Interviewer: The target is a nitroreductase from Nitrososphaerota, possibly a single domain of it: MQPGAFRAILVTKGRKTGKEHAVWLRAVSYDNMVYFSRRNEHSDWLKNALVNHTVRVEWDNRSHSGVASLVTDRVLAQKISELKYPGEERAQEVRIVLQIRLDDMNNG

The starting design is a 73-residue minibinder: NEEEDDDDGDSETTRRETAAYMIFSSARALVRAAPSPREARAIIRRGIRRIERHAPQMKEDLLRQLLEIEAAQ

Predicted structure:
């Protein structure tokens, strides 16, 4: 998978209800991982993924299971912003970044 | 949009795009179950009109995906 930004559905499990929540987001592919980011911690998808790390990512008519974790490396977090917003001022931001290790992508 | 982060999940744009994807997902299931190509195309046309009303920027890509699914039948 080539590095860069793309659009995908992130499916997380509601932390109180157990119901699936689907959100259409701008994702980043980098080093065989998928990343989502935002400026603050208030989004349900971020909270859900940090409680139940098993997630699903859908794009291009395909669905992929994966495991979410929080990125703690500021250099990586900024790199993700650079890939998400190339040539923009937002590329310099160190955001809250969720890394998705896709089950099937690590086999290929 | 300087008022909203385009990826924060709470924006009006994100809500509309998510709704469009849910319409696409329903249309996809109906196309897979369609008994004929004519019925599949009717499902696609109806779904794409609804997608366009919510998030016109997603129309071209989601139409392409629905047509690929129909062609695989």
């Amino acid at each position: 998978m080539q590095p860069g930004a793309f659009r995908a559905i992130l499916v997380t499990k509601g932390r109180k209800t157990g119901k699936e929540h689907a959100v259409w987001l701008r994702a980043v592919s980098y080093d065989n991982m998928v990343y989502f980011s935002r400026r603050n911690e208030h989004s349900d998808w971020l909270k859900n993924a940090l409680v139940n790390h098993t997630v699903r990512v859908e794009w291009d008519n395909r669905s992929h299971s994966g495991v979410a974790s929080l990125v703690t490396d500021r250099v990586l977090a900024q790199k993700i912003s650079e890939l998400k917003y190339p040539g923009e001022e937002r590329a310099q931001e160190v955001r809250i970044v969720l890394q998705i290790r896709l089950d099937d992508m690590n086999n290929g | 949009n300087e008022e909203e982060d385009d990826d924060d999940g709470d924006s009006e744009t994100t809500r509309r795009e998510t709704a469009a994807y849910m319409i696409f997902s329903s249309a996809r299931a109906l196309v897979r179950a369609a008994p004929s190509p004519r019925e599949a195309r009717a499902i696609i046309r109806r779904g794409i009109r609804r997608i366009e009303r919510h998030a016109p920027q997603m129309k071209e890509d989601l139409l392409r995906q629905l047509l690929e699914i129909e062609a695989a039948q």

What is the site like?

Designer: It centres on the target's strands, where Ile9, Val11, Ala22, Val23 and Trp24 offer nonpolar surface. Nearby are basic residues, including Arg26, Arg38 and Lys84, and the acidic Glu58 and Asp60. The starting binder meets the basic group with an acidic loop, lays its first helix against Trp24, and reaches Asp60 and Asn61 with its third. All structures and binding changes here are computed predictions, not measurements.

Interviewer: The first step changes the binder's phenylalanine 24 to leucine, glutamine 65 to methionine and isoleucine 69 to threonine. What happens?

Designer: The modelled interaction gets weaker. Originally, Gln65 rests against the target's Asp60 and Asn61 and hydrogen bonds with Asn61, which Ile69 also touches and Phe24 only grazes. Methionine lacks glutamine's amide, which may matter, but the variant's placement is uncertain and no mutation can be singled out.

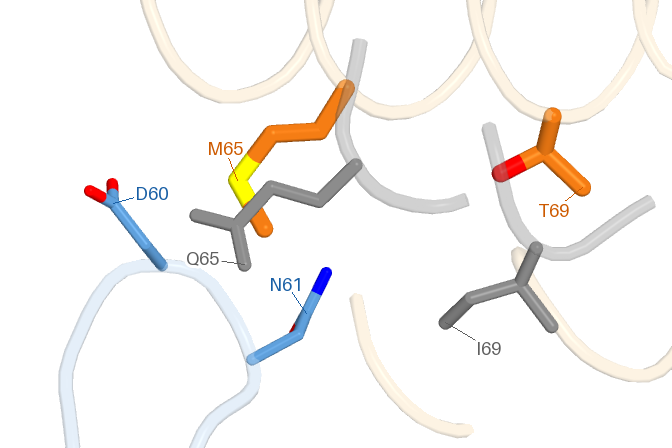
Glutamine 65 to methionine and isoleucine 69 to threonine near Asp60 and Asn61, with old side chains gray, new ones orange and target residues blue. Only one of the repeated predictions is pictured each time, with dashes for its possible hydrogen bonds; the description keeps to bonds found in a majority of the models.

Interviewer: What about aspartate 7 to threonine, aspartate 10 to glutamine and threonine 14 to isoleucine?

Designer: Together they weaken the modelled interaction. The loop's Asp7 forms a salt bridge with the target's Lys84 and a hydrogen bond to the Arg26 backbone, while the other two hardly reach the target. Losing that charge is a plausible cause, though it isn't isolated and no reliable pose emerges.

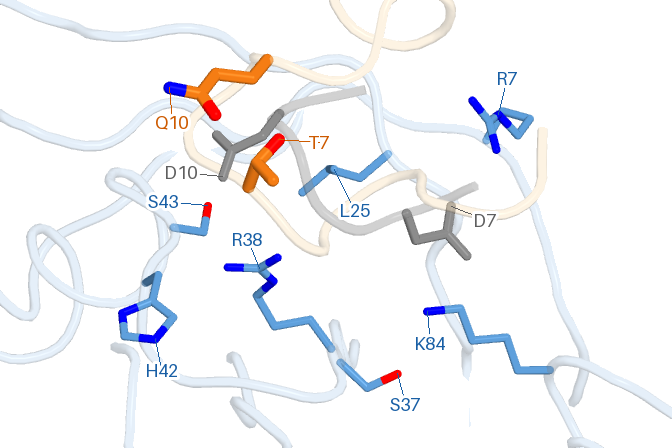
Aspartate 7 to threonine and aspartate 10 to glutamine, overlaid on the earlier pose near Arg38, Ser43 and Lys84.

Interviewer: And threonine 18 to tyrosine, in the first helix?

Designer: The modelled interaction is weaker than for the starting design. Thr18 hydrogen bonds to the backbone of the target's Trp24. Tyrosine carries its hydroxyl much farther out, probably too far for that bond, although its position is uncertain.

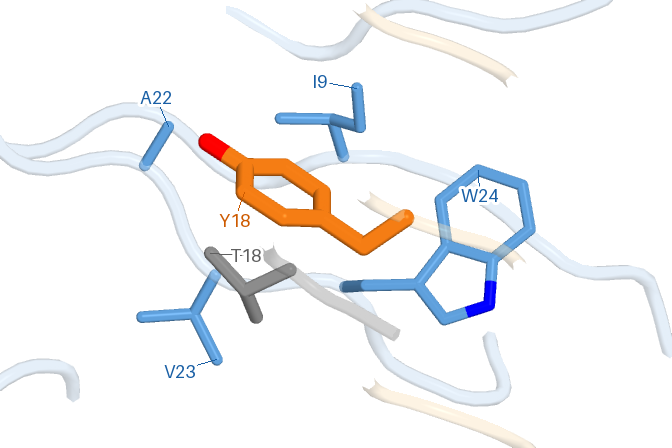
Threonine 18 to tyrosine, with the target's Ile9, Ala22, Val23 and Trp24.

Interviewer: Suppose it is threonine 18 to valine instead?

Designer: That also gives a weaker modelled interaction. Valine has nearly threonine's shape, with a methyl replacing the hydroxyl. There is no dependable pose, but the comparison points to the lost hydrogen bond more than to size.

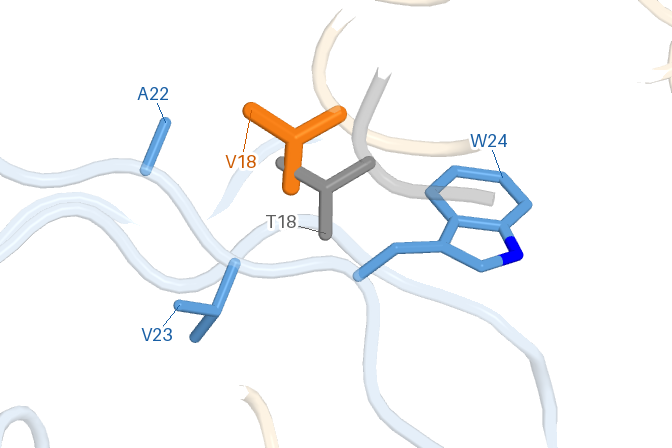
Threonine 18 to valine beside the target's Ala22, Val23 and Trp24.

Interviewer: How does glutamate 68 to leucine fare, in the third helix?

Designer: The modelled interaction is essentially unchanged, so the starting design stays. Glu68 only brushes the target's Asn61, suggesting little to lose. Where the leucine sits is unresolved.

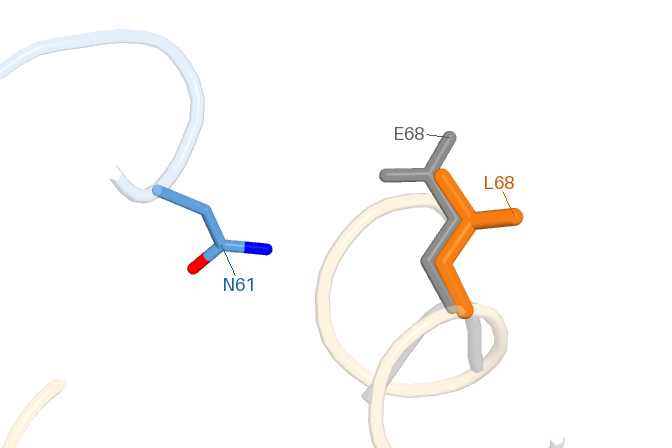
Glutamate 68 to leucine, overlaid on the earlier pose near Asn61.

Interviewer: What does threonine 18 to phenylalanine do?

Designer: It makes the modelled interaction weaker, again without a trustworthy pose. The ring cannot supply threonine's hydrogen bond to the target's backbone. All three replacements lack a hydroxyl close to the helix, which is probably what this spot needs.

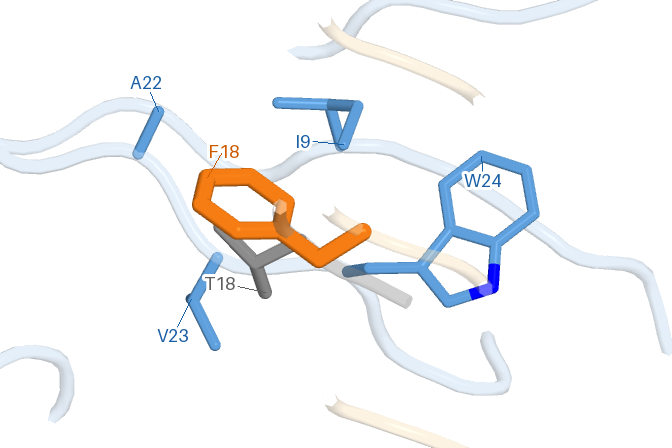
Threonine 18 to phenylalanine, with the target's Ile9, Ala22, Val23 and Trp24.

Interviewer: And aspartate 5 to glutamate, in the loop?

Designer: The modelled interaction stays about level, and the mutation isn't kept. Asp5 is barely in reach of the target's Tyr85 and Arg90. Glutamate preserves the charge, which may be why little changes, though the variant cannot be placed with confidence.

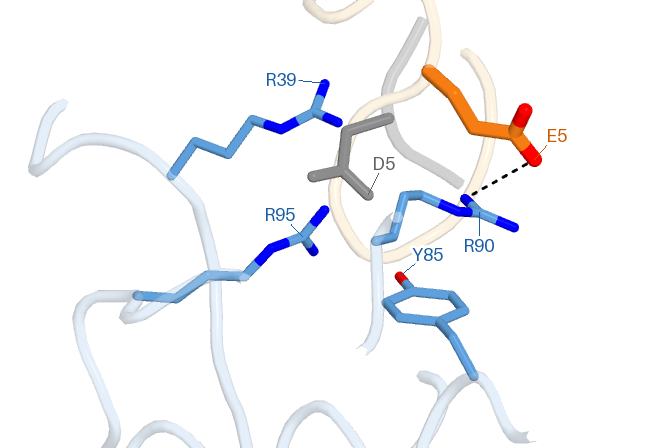
Aspartate 5 to glutamate, with the target's Arg39, Tyr85, Arg90 and Arg95.

Interviewer: The next step combines arginine 38 to alanine and histidine 54 to arginine, in the binder's second helix, with aspartate 61 to glutamate in its third. The result?

Designer: The modelled interaction gets much stronger, and all three carry forward in the best design so far. Positions 38 and 54 make no lasting target contact before or after. Neither does the binder's Asp61, but the longer Glu61 lies against the target's Trp24, despite coming near the like-charged Asp60.

The whole binder also shifts. Its Thr18 switches its hydrogen bond from the backbone of Trp24 to that of Ala22, its Tyr21 leaves Trp24 for Val11 and Ala22, and its Glu17 loses a salt bridge with Arg7. The new seating may explain the gain, but no single mutation can take the credit.

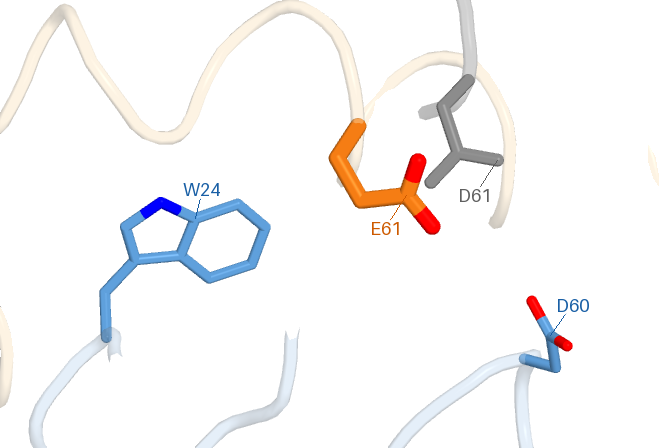
Aspartate 61 to glutamate, with the target's Trp24 and Asp60.

Interviewer: On that design, what comes of methionine 22 to phenylalanine, in the first helix?

Designer: A stronger modelled interaction, making this the best design so far. Both side chains merely skim the target's Glu20, and the binder's Asp5 loses a salt bridge with Arg95, so the contacts don't explain the improvement.

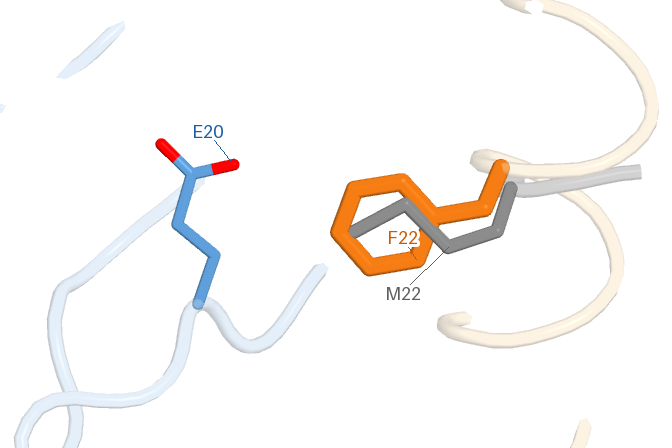
Methionine 22 to phenylalanine near the target's Glu20.

Interviewer: Then threonine 14 to glutamate, in the same helix?

Designer: The modelled interaction strengthens, and this mutation joins the best design so far. Thr14 rests on the target's Val23. Glutamate keeps that contact, reaches Asp44, and hydrogen bonds to the backbone of Asp44 and Trp45 in a target helix. Backbone NH groups are good partners for a carboxylate, and these bonds seem to outweigh the nearby negative charge of Asp44. The binder's Asp5 also gains salt bridges with Arg39 and Arg95.

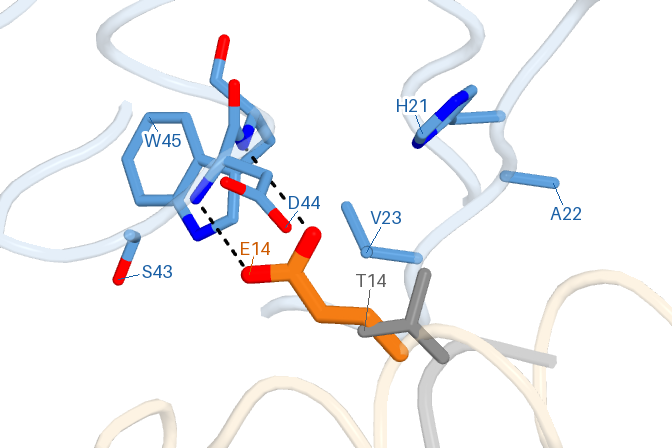
Threonine 14 to glutamate, with the target's Val23, Ser43, Asp44 and Trp45.

Interviewer: What about glutamine 57 to lysine, in the third helix?

Designer: There is no real change in the modelled interaction, so Gln57 stays. Either residue sits at the fringe of the target's Trp24. The binder's Asp8 picks up a salt bridge with Arg39, without evident benefit.

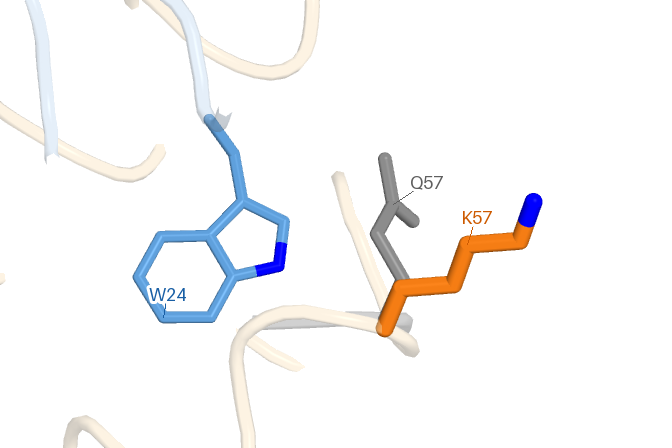
Glutamine 57 to lysine near the target's Trp24.

Interviewer: And arginine 64 to alanine, farther along?

Designer: The modelled interaction becomes far weaker. Arg64 forms a salt bridge with the target's Asp60, and alanine has neither the reach nor the charge for it. The variant has no reliable pose, but that pairing looks like an important anchor.

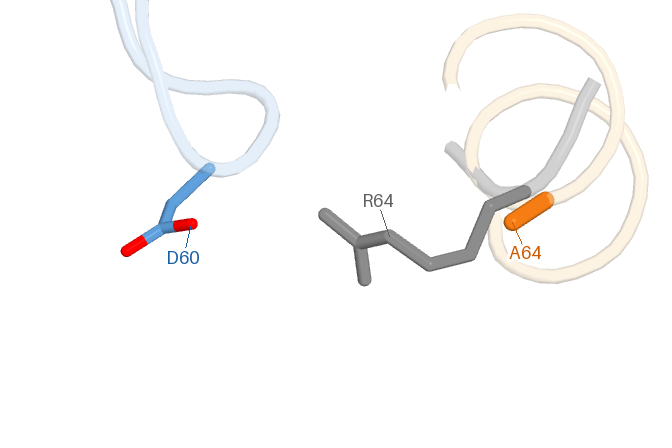
Arginine 64 to alanine, with the target's Asp60.

Interviewer: Next door, how does glutamine 65 to glutamate do?

Designer: It greatly weakens the modelled interaction. Gln65 nestles against the target's Asp60 and Asn61 and hydrogen bonds to the Asn61 backbone, whereas Glu65 holds no stable contact. Glutamate is about the same size, but cannot donate that bond and may be repelled by Asp60. The binder shifts, and its Glu14 loses the bond to the Asp44 backbone. New salt bridges, from Asp8 to the target's Arg95 and Glu14 to its Arg38, don't compensate.

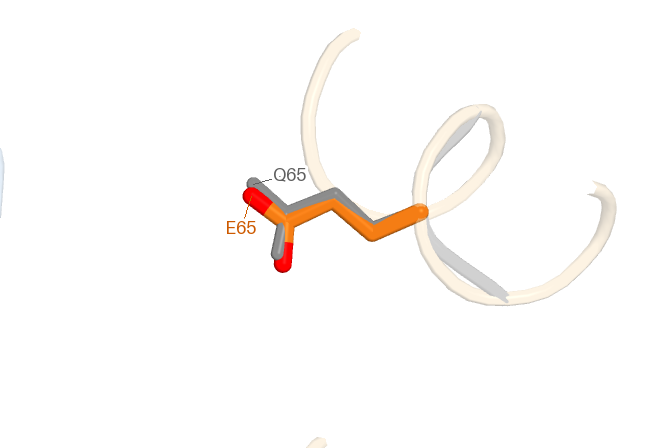
Glutamine 65 to glutamate, with the old binder overlaid on the new pose and no target residue close enough to draw.

Interviewer: What happens with isoleucine 69 to valine?

Designer: The modelled interaction holds roughly steady, and isoleucine is retained. The shorter valine nearly loses touch with the target's Asn61, while the binder's Arg28 gains a hydrogen bond to that residue and its Asp6 meets Arg26. Either these offset the loss or the original contact matters little.

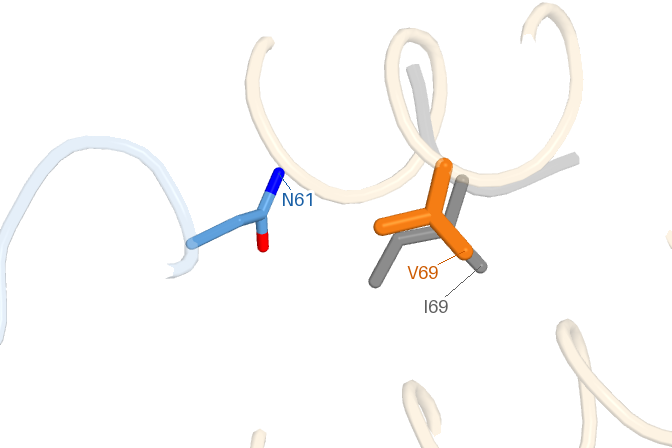
Isoleucine 69 to valine near the target's Asn61.

Interviewer: And methionine 58 to proline, also in the third helix?

Designer: The modelled interaction is much weaker than for the best design so far. Met58 lays its flexible, nonpolar chain on the target's Ile9 and Trp24. Proline is shorter and lacks the backbone NH a helix relies on, so it could disrupt both packing and fold. Without a dependable pose, those causes can't be separated.

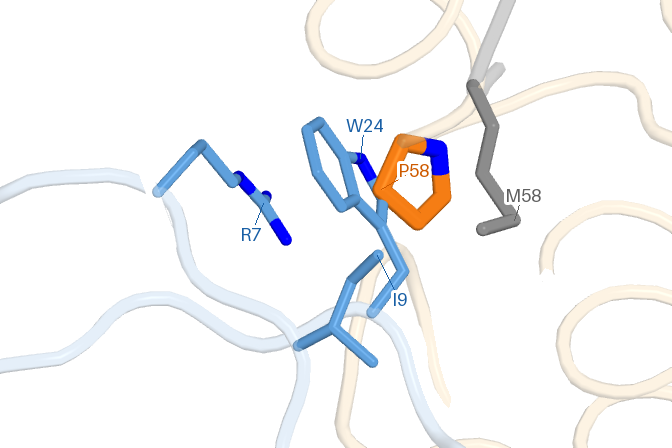
Methionine 58 to proline, overlaid on the earlier pose near Arg7, Ile9 and Trp24.

Interviewer: What about tyrosine 21 to leucine, in the first helix?

Designer: The modelled interaction weakens sharply. Tyr21 covers the target's Ile9, Val11 and Ala22, leans on Glu58, and hydrogen bonds to Arg56 and Glu58. Leucine finds nonpolar contacts with Ile9, Ala22, Val23 and Trp24, but cannot make those bonds. The pose moves, and the binder's Asp5 loses its salt bridges with Arg39 and Arg95, although its Asp7 and Glu14 gain ones with Arg38. This spot seems to need both ring and hydroxyl.

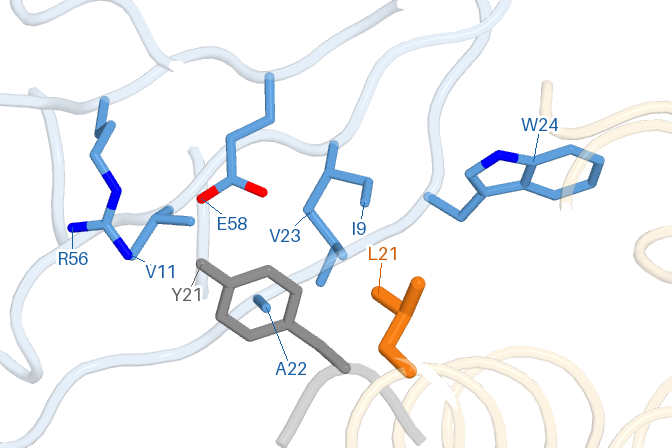
Tyrosine 21 to leucine, with the target's Ile9, Val11, Ala22, Trp24, Arg56 and Glu58.

Interviewer: Which design is best overall?

Designer: The one with threonine 14 to glutamate, methionine 22 to phenylalanine, arginine 38 to alanine, histidine 54 to arginine and aspartate 61 to glutamate. Its modelled interaction is far stronger than at the start, and its interface is confidently predicted. Its sequence is: NEEEDDDDGDSETERRETAAYFIFSSARALVRAAPSPAEARAIIRRGIRRIERRAPQMKEELLRQLLEIEAAQ

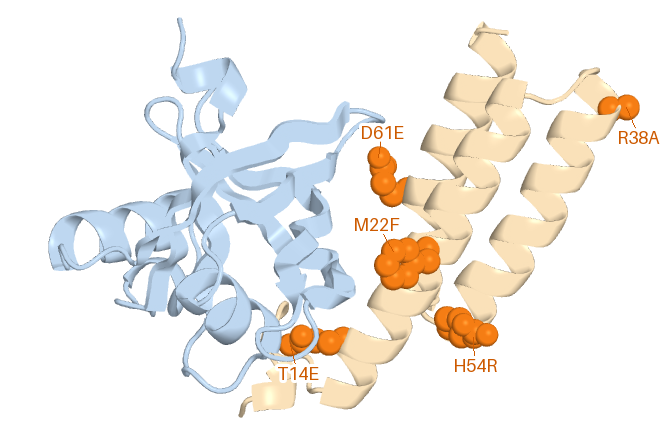
The final complex, with the target pale blue, the binder pale orange and side chains that differ from the start as orange spheres.

Interviewer: So what does this target want from a binder?

Designer: The predictions favor an acidic loop, with Asp5, Asp7 and Asp8 facing the target's arginines and Lys84. In the binder's first helix, they favor Glu14 reaching the backbone of Asp44 and Trp45, a small hydroxyl-bearing residue at 18, and tyrosine at 21 joining the nonpolar patch to Arg56 and Glu58. Arg28 pairs with Glu58 too, though it is untested. In the third helix, Met58 and Glu61 cover the target's Trp24, while positive Arg64 and neutral, polar Gln65 hold its Asp60 and Asn61.

Binder positions 57, 68 and 69 look more forgiving. The predictions argue against valine or aromatic rings at 18, leucine at 21, proline at 58, removing the arginine at 64, and a negative charge at 65.